Target, a bacterial cupin type-2 domain-containing protein: MATAELVRWDTVPLETVNPMMQRRIITGELMTLARIWFKDGFLVPRHSHHNEQITQVVAGVMRFSFGADGADVRDVGPGEVVVIPANLPHEALCIGDVEEIDMWAPRRDDWLNKSDTYLRG

Starting nanobody: EVQLLESGGGEVQPGGSLRLSCAASGFTYRVLFESWYRQAPGKQREWVSTIAILDSTNYAESVKGRFTISRDNAKNTLYLQMSSLRAEDTAVYYCARFIRVPGSSDGYYVINVWGQGTLVTVKP

Predicted starting complex, target first:
């Protein structure tokens, strides 16, 4: 019988992915939940993934550019949420230091096995 | 092929100043940000400062207020102005570029390109 698991964020390892990005990741069977901190001026490089993504900005502003030509630009600020469909290309510029909460389904296996080469140098 | 070459290291008295330069040559892919790192003997390499797009700058707490990162895009050169130097600042200083490289069918990946390092010694 499957049981619930209580996790405190402060027990989840803080990973420094590069000098401008840190994250804490909780991975369930079907979903990934992350808290992510970015430094002002970081550009999350253009990428796509098969996972649907929901991003809530807690602090700062994420300027997303969506789609093959990047023409759909949306600023997502504190208290705002964006739903990013599976396989939609996107990049994001951090305006100010950003904290966000992100979730994906299915889970991010590339983050779990550290094959996320678009972020990791 | 991009190459990074640091210069400007040397010996300095406590409280003194130095300016490090990092000249880039060769073909350059899209640069996401540029950084300085340092490595003291017997210690791990540590991050010092980063300058990103639109000249956004960030510093390690240990150097904040004493070091200033800047760049001159016309000269393709990154700088680190160091002041109020202390014995604990003694290290080999490296510049690095975090670049986006075109990949095959899936678009791209990111890498760090490192310089050779320049030694800074702050006398006791």
């Amino acid at each position: 019988m499957a049981t619930a698991e209580l996790v405190r964020w402060d027990t989840v390892p803080l990973e420094t992915v590069n000098p401008m990005m840190q994250r804490r990741i909780i991975t369930g069977e079907l979903m990934t939940l992350a808290r992510i901190w970015f430094k002002d001026g970081f550009l999350v490089p253009r990428h796509s993934h098969h996972n649907e993504q929901i991003t809530q900005v807690v602090a700062g502003v994420m300027r997303f550019s969506f789609g093959a030509d990047g023409a759909d630009v949306r600023d997502v600020g504190p208290g705002e949420v964006v739903v990013i469909p599976a396989n939609l290309p996107h990049e994001a510029l951090c305006i100010g230091d950003v904290e966000e909460i992100d979730m994906w389904a299915p889970r991010r296996d590339d983050w779990l096995n550290k094959s996320d080469t678009y972020l990791r140098g | 092929e991009v190459q990074l070459l640091e210069s400007g290291g040397g010996e300095v008295q406590p409280g003194g100043s130095l300016r490090l330069s990092c000249a880039a040559s060769g073909f350059t892919y899209r640069v996401l940000f540029e950084s300085w790192y340092r490595q003291a003997p017997g210690k791990q390499r540590e991050w010092v400062s980063t300058i990103a797009i639109l000249d956004s700058t960030n510093y390690a707490e240990s150097v904040k207020g004493r070091f200033t990162i800047s760049r001159d895009n016309a000269k393709n050169t990154l700088y680190l102005q160091m002041s109020s130097l202390r014995a604990e600042d003694t290290a080999v200083y490296y510049c690095a570029r975090f670049i986006r490289v075109p990949g095959s069918s899936d678009g791209y990946y990111v890498i760090n390109v490192w310089g050779q390092g320049t030694l800074v010694t702050v006398k006791p």

The site comprised target residues N18 to M20, a stretch from K39 to R46, the nearby E91, L93 and D97, and the C-terminal tail from T117 to G121. Numbering is sequential along each chain and follows no antibody scheme. All structures and binding changes were computed by a structure prediction model, and none was measured. Each step made one substitution in the template, the best design up to that point.

The first step, S35F in CDR1, made the modelled interaction much weaker. S35 had no consistent contact with the target, and with phenylalanine the binder could no longer be placed reliably. The ring may have been too large for a space that had held only serine.

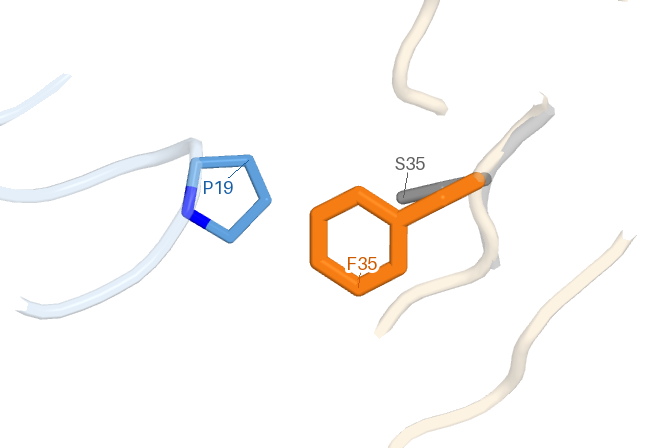
S35F overlaid on the template's pose near target P19, with the old side chain gray, the new one orange and target residues blue. Only one of the repeated predictions is pictured each time, with dashes for its possible hydrogen bonds; a bond that most other predictions lack is treated as absent in the text.

Y109R in CDR3 also weakened the predicted interaction greatly. The tyrosine had rested against T117 in the target's tail. The arginine variant gave no dependable complex, so it was unclear whether that contact or the conformation of the loop had suffered.

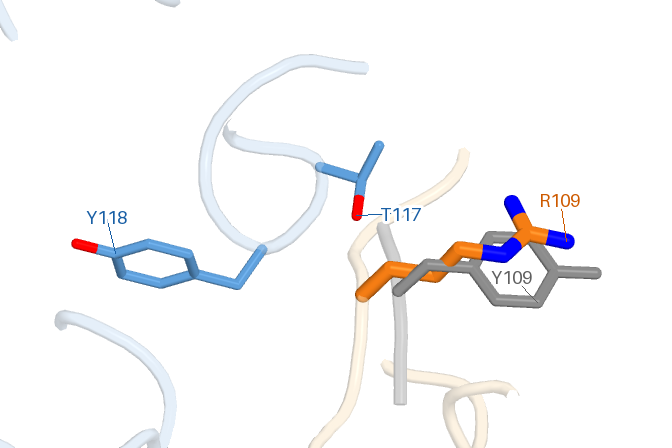
Y109R overlaid on the template's pose beside target T117 and Y118.

With Y109E, modelled binding was again far weaker than the template's. The packing against target T117 gave way to an uncertain binding arrangement. Since opposite charges had fared alike, losing the tyrosine from this particular template seemed a likelier cause than the sign of the charge.

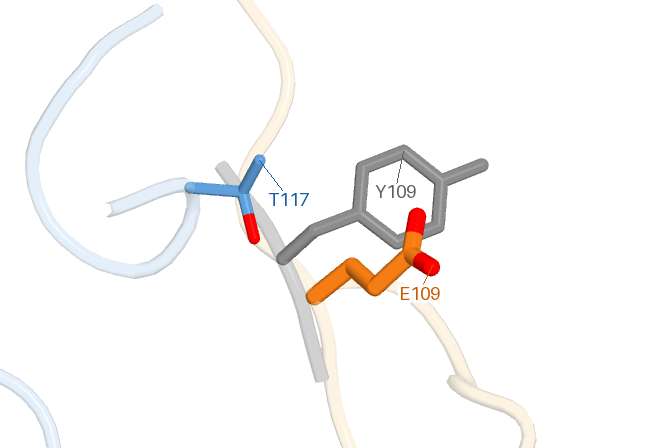
Y109E overlaid on the template's pose next to target T117.

S35E produced a large drop in predicted binding. As with phenylalanine, replacing a serine that made no lasting target contact left the complex poorly defined. Both replacements were larger than serine, which suggested limited room at this position within the nanobody.

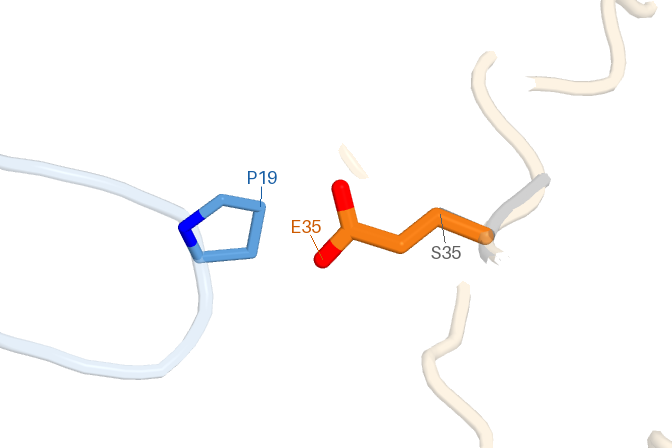
S35E overlaid on the template's pose, with target P19.

After F33L in CDR1, the modelled interaction was much weaker. F33 had packed against target N18, P19, M20 and F42, bridging separate segments of the site, whereas the leucine variant found no convincing placement. Leucine is also hydrophobic, so the patch probably needed the size or flat face of the ring.

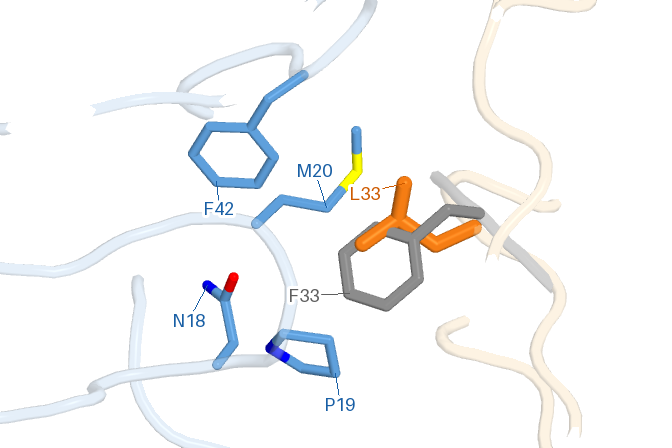
F33L overlaid on the template's pose among target N18, P19, M20 and F42.

Y109D sharply reduced the computed strength of the interaction. No trustworthy structure remained to show whether aspartate kept the tyrosine's contact with target T117. The starting design had thus tolerated none of the three charged residues tried here.

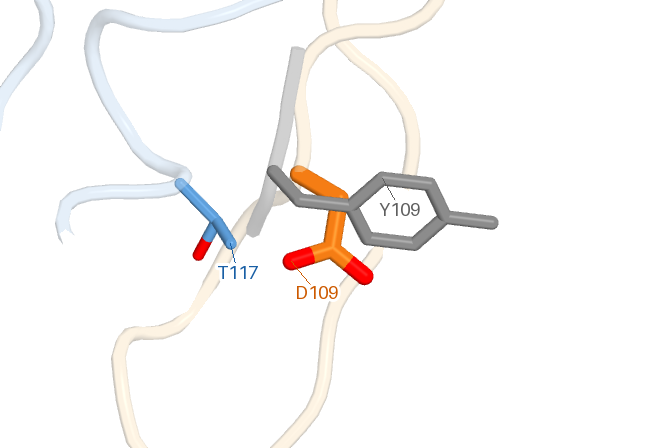
Y109D overlaid on the template's pose beside target T117.

Predicted binding fell steeply with F33G. Glycine removed the side chain that had covered target N18, P19, M20 and F42, and the binder's position became uncertain. Together with F33L, this pointed to aromatic packing as an anchor of the interface.

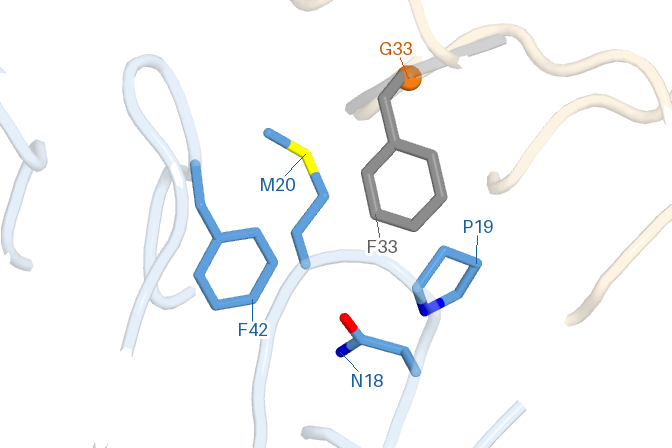
F33G overlaid on the template's pose, facing target N18, P19, M20 and F42.

N112F in CDR3 made the modelled interaction weaker, and the starting design remained the template. N112 had only grazed the target's terminal G121, and the variant could not be placed with confidence. So marginal a contact did not explain the loss.

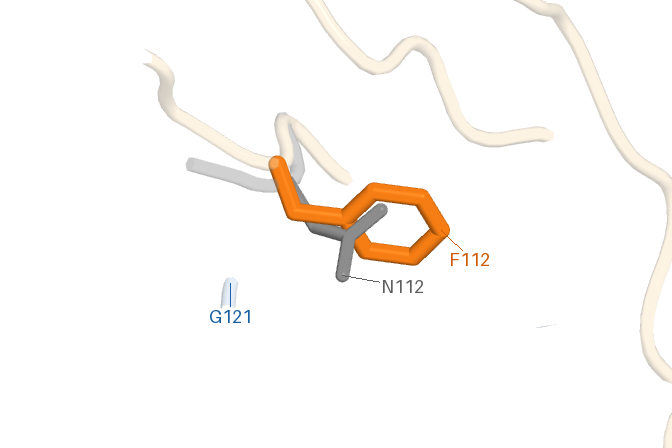
N112F overlaid on the template's pose near target G121.

N58H in CDR2 strengthened the modelled interaction and was carried forward. Asparagine had packed only against target K39. Histidine kept that contact, extended it to M20 and D40, and formed a hydrogen bond with the D40 backbone. Binder S56 gained a hydrogen bond to that backbone as well. The imidazole ring offers both a packing surface and polar nitrogens, which plausibly suited a spot where a methionine lay beside an accessible loop backbone.

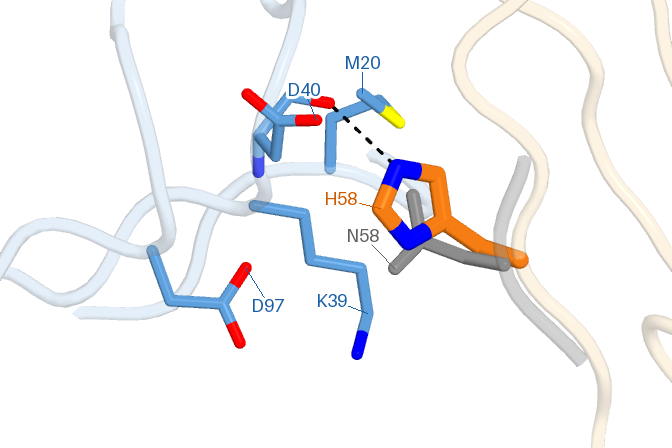
N58H with target M20, K39, D40 and D97.

On the new template, I53F in CDR2 left predicted binding far weaker. I53 had sat against the target strand residues L43 and L93, but phenylalanine yielded no reliable complex. The larger, rigid ring may not have fitted against these leucines as the branched side chain had.

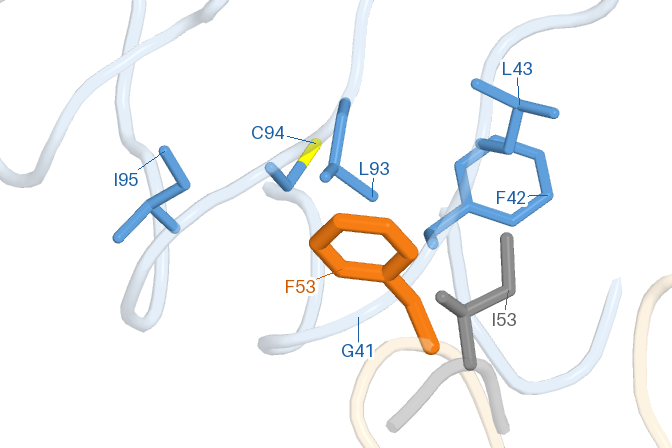
I53F overlaid on the template's pose near target G41, F42, L43, L93, C94 and I95.

The modelled interaction weakened with H58L, so histidine stayed. Leucine still touched target M20 and K39 but lost both the packing against D40 and the hydrogen bond to its backbone. Binder I53 also came away from target L43 and L93. The polar contact made by histidine therefore appeared to help seat CDR2 as a whole, something a purely hydrophobic side chain did less well.

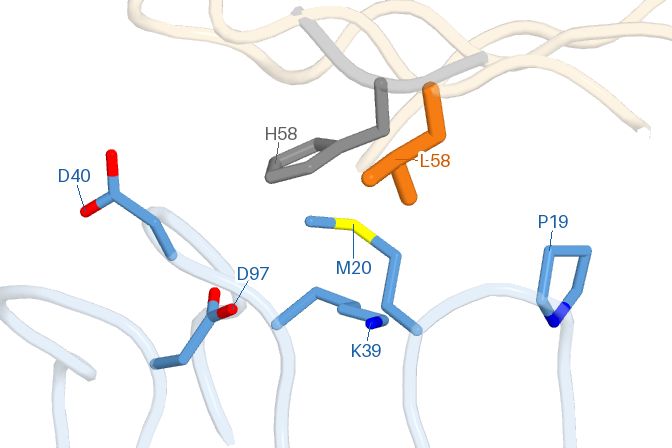
H58L with target P19, M20, K39, D40 and D97.

S56R, also in CDR2, gave a stronger predicted interaction and joined N58H in the template. Serine had packed against target D40 and hydrogen-bonded to its side chain and backbone. Arginine exchanged those hydrogen bonds for a salt bridge with D40 and lay against both D40 and G41. Binder I53 lost its contact with target L43 but gained packing and a backbone-to-backbone hydrogen bond with G41, while binder L32 reached target P45. The gain probably reflected charge pairing together with this closer fit along the target backbone.

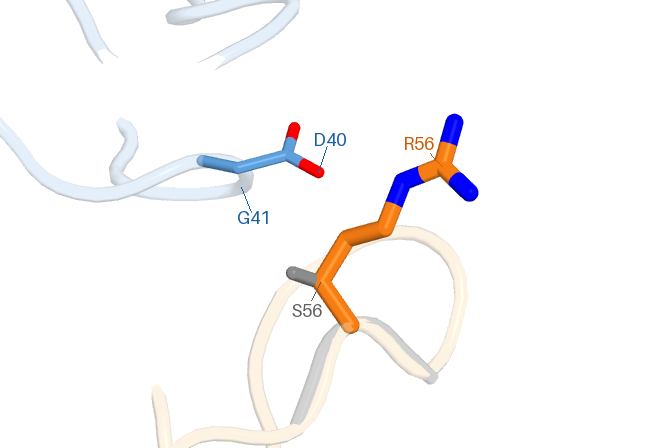
S56R beside target D40 and G41.

With I111K in CDR3, the modelled interaction grew stronger, and this substitution was retained too. Isoleucine and lysine each only brushed target G121, so the contacts did not account for the improvement.

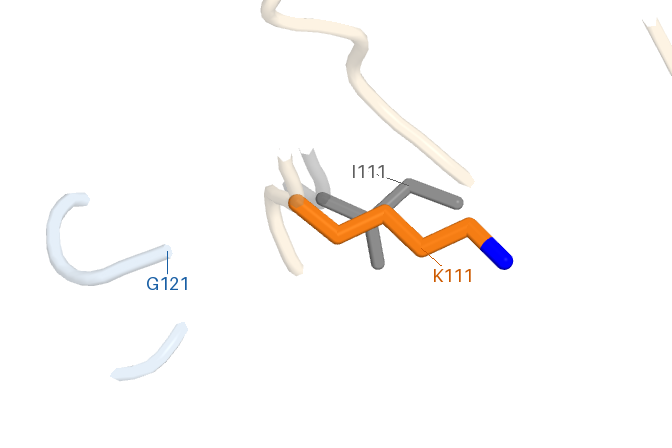
I111K near target G121.

Y109E, repeated on the template carrying N58H, S56R and I111K, left predicted binding essentially unchanged and was not adopted. Glutamate packed against target T117 as tyrosine had. The same substitution had been very costly in the starting design, so the need for tyrosine depended on the rest of the binder. A firmer CDR2 interface or the nearby positive charge of K111 might have compensated, but no variant separated these possibilities.

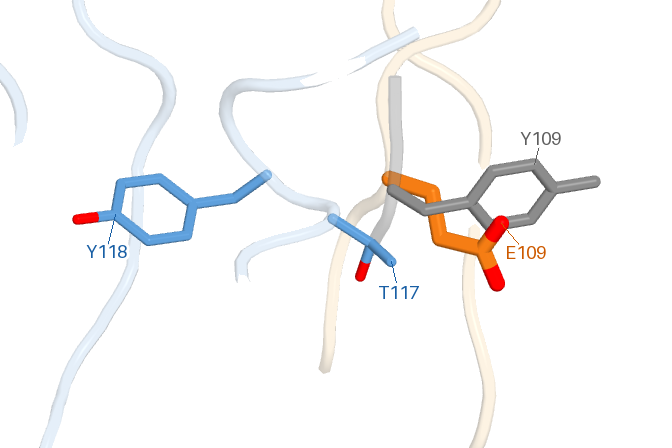
Y109E with target T117 and Y118.

F98N in CDR3 weakened the modelled interaction, and the template kept its phenylalanine. F98 had touched target N18 and G121, whereas asparagine maintained no contact with the target. The smaller, polar side chain was presumably unable to fill the space between that strand and the tail.

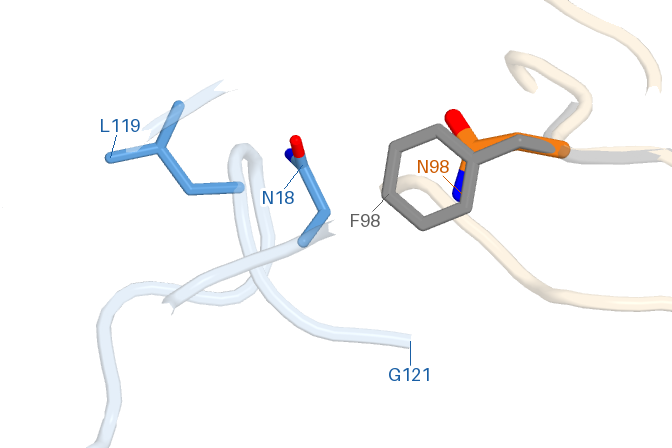
F98N with target N18, L119 and G121.

The best design of the series combined N58H, S56R and I111K. Its interface was predicted with confidence, and its modelled interaction was much stronger than that of the starting nanobody.

Final nanobody: EVQLLESGGGEVQPGGSLRLSCAASGFTYRVLFESWYRQAPGKQREWVSTIAILDRTHYAESVKGRFTISRDNAKNTLYLQMSSLRAEDTAVYYCARFIRVPGSSDGYYVKNVWGQGTLVTVKP

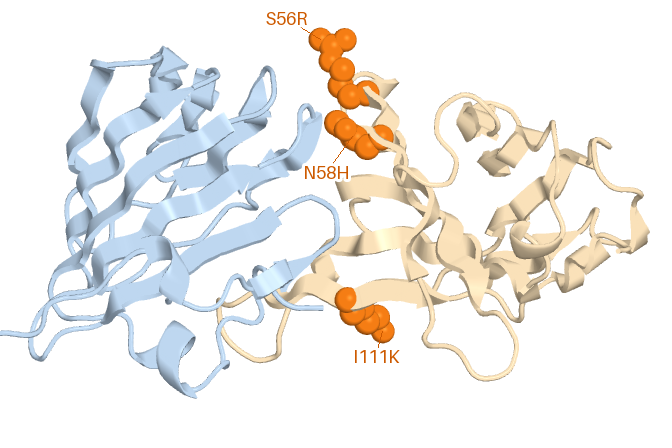
The whole final complex, with the target pale blue, the binder pale orange and the side chains from N58H, S56R and I111K as orange spheres.

Overall, the predictions favored a binder that combined aromatic packing around target N18 to M20 with polar contacts at target D40. Phenylalanine was preferred at binder positions 33 and 98, with W47, T50 and A52 also covering target P19 and M20. In CDR2, the preferred residues were an arginine at 56 to pair with target D40, a histidine at 58 to pack and hydrogen-bond to the D40 backbone, and a branched aliphatic isoleucine at 53 against target G41 and L93. Lysine was favored over isoleucine at 111, without an evident structural reason. The final model also contained contacts from binder residues that were never varied: R30 formed a salt bridge with target E91, L32 and R100 lay along the L43 to R46 segment, and V110 packed against the tail while hydrogen-bonding to the T117 backbone.

The predictions disfavored smaller, nonaromatic residues at binder positions 33 and 98, larger side chains at 35, phenylalanine at 53 or 112, and leucine at 58. Tyrosine remained the safer choice at 109, where charged residues were costly in the starting design and glutamate was merely tolerated in the improved one.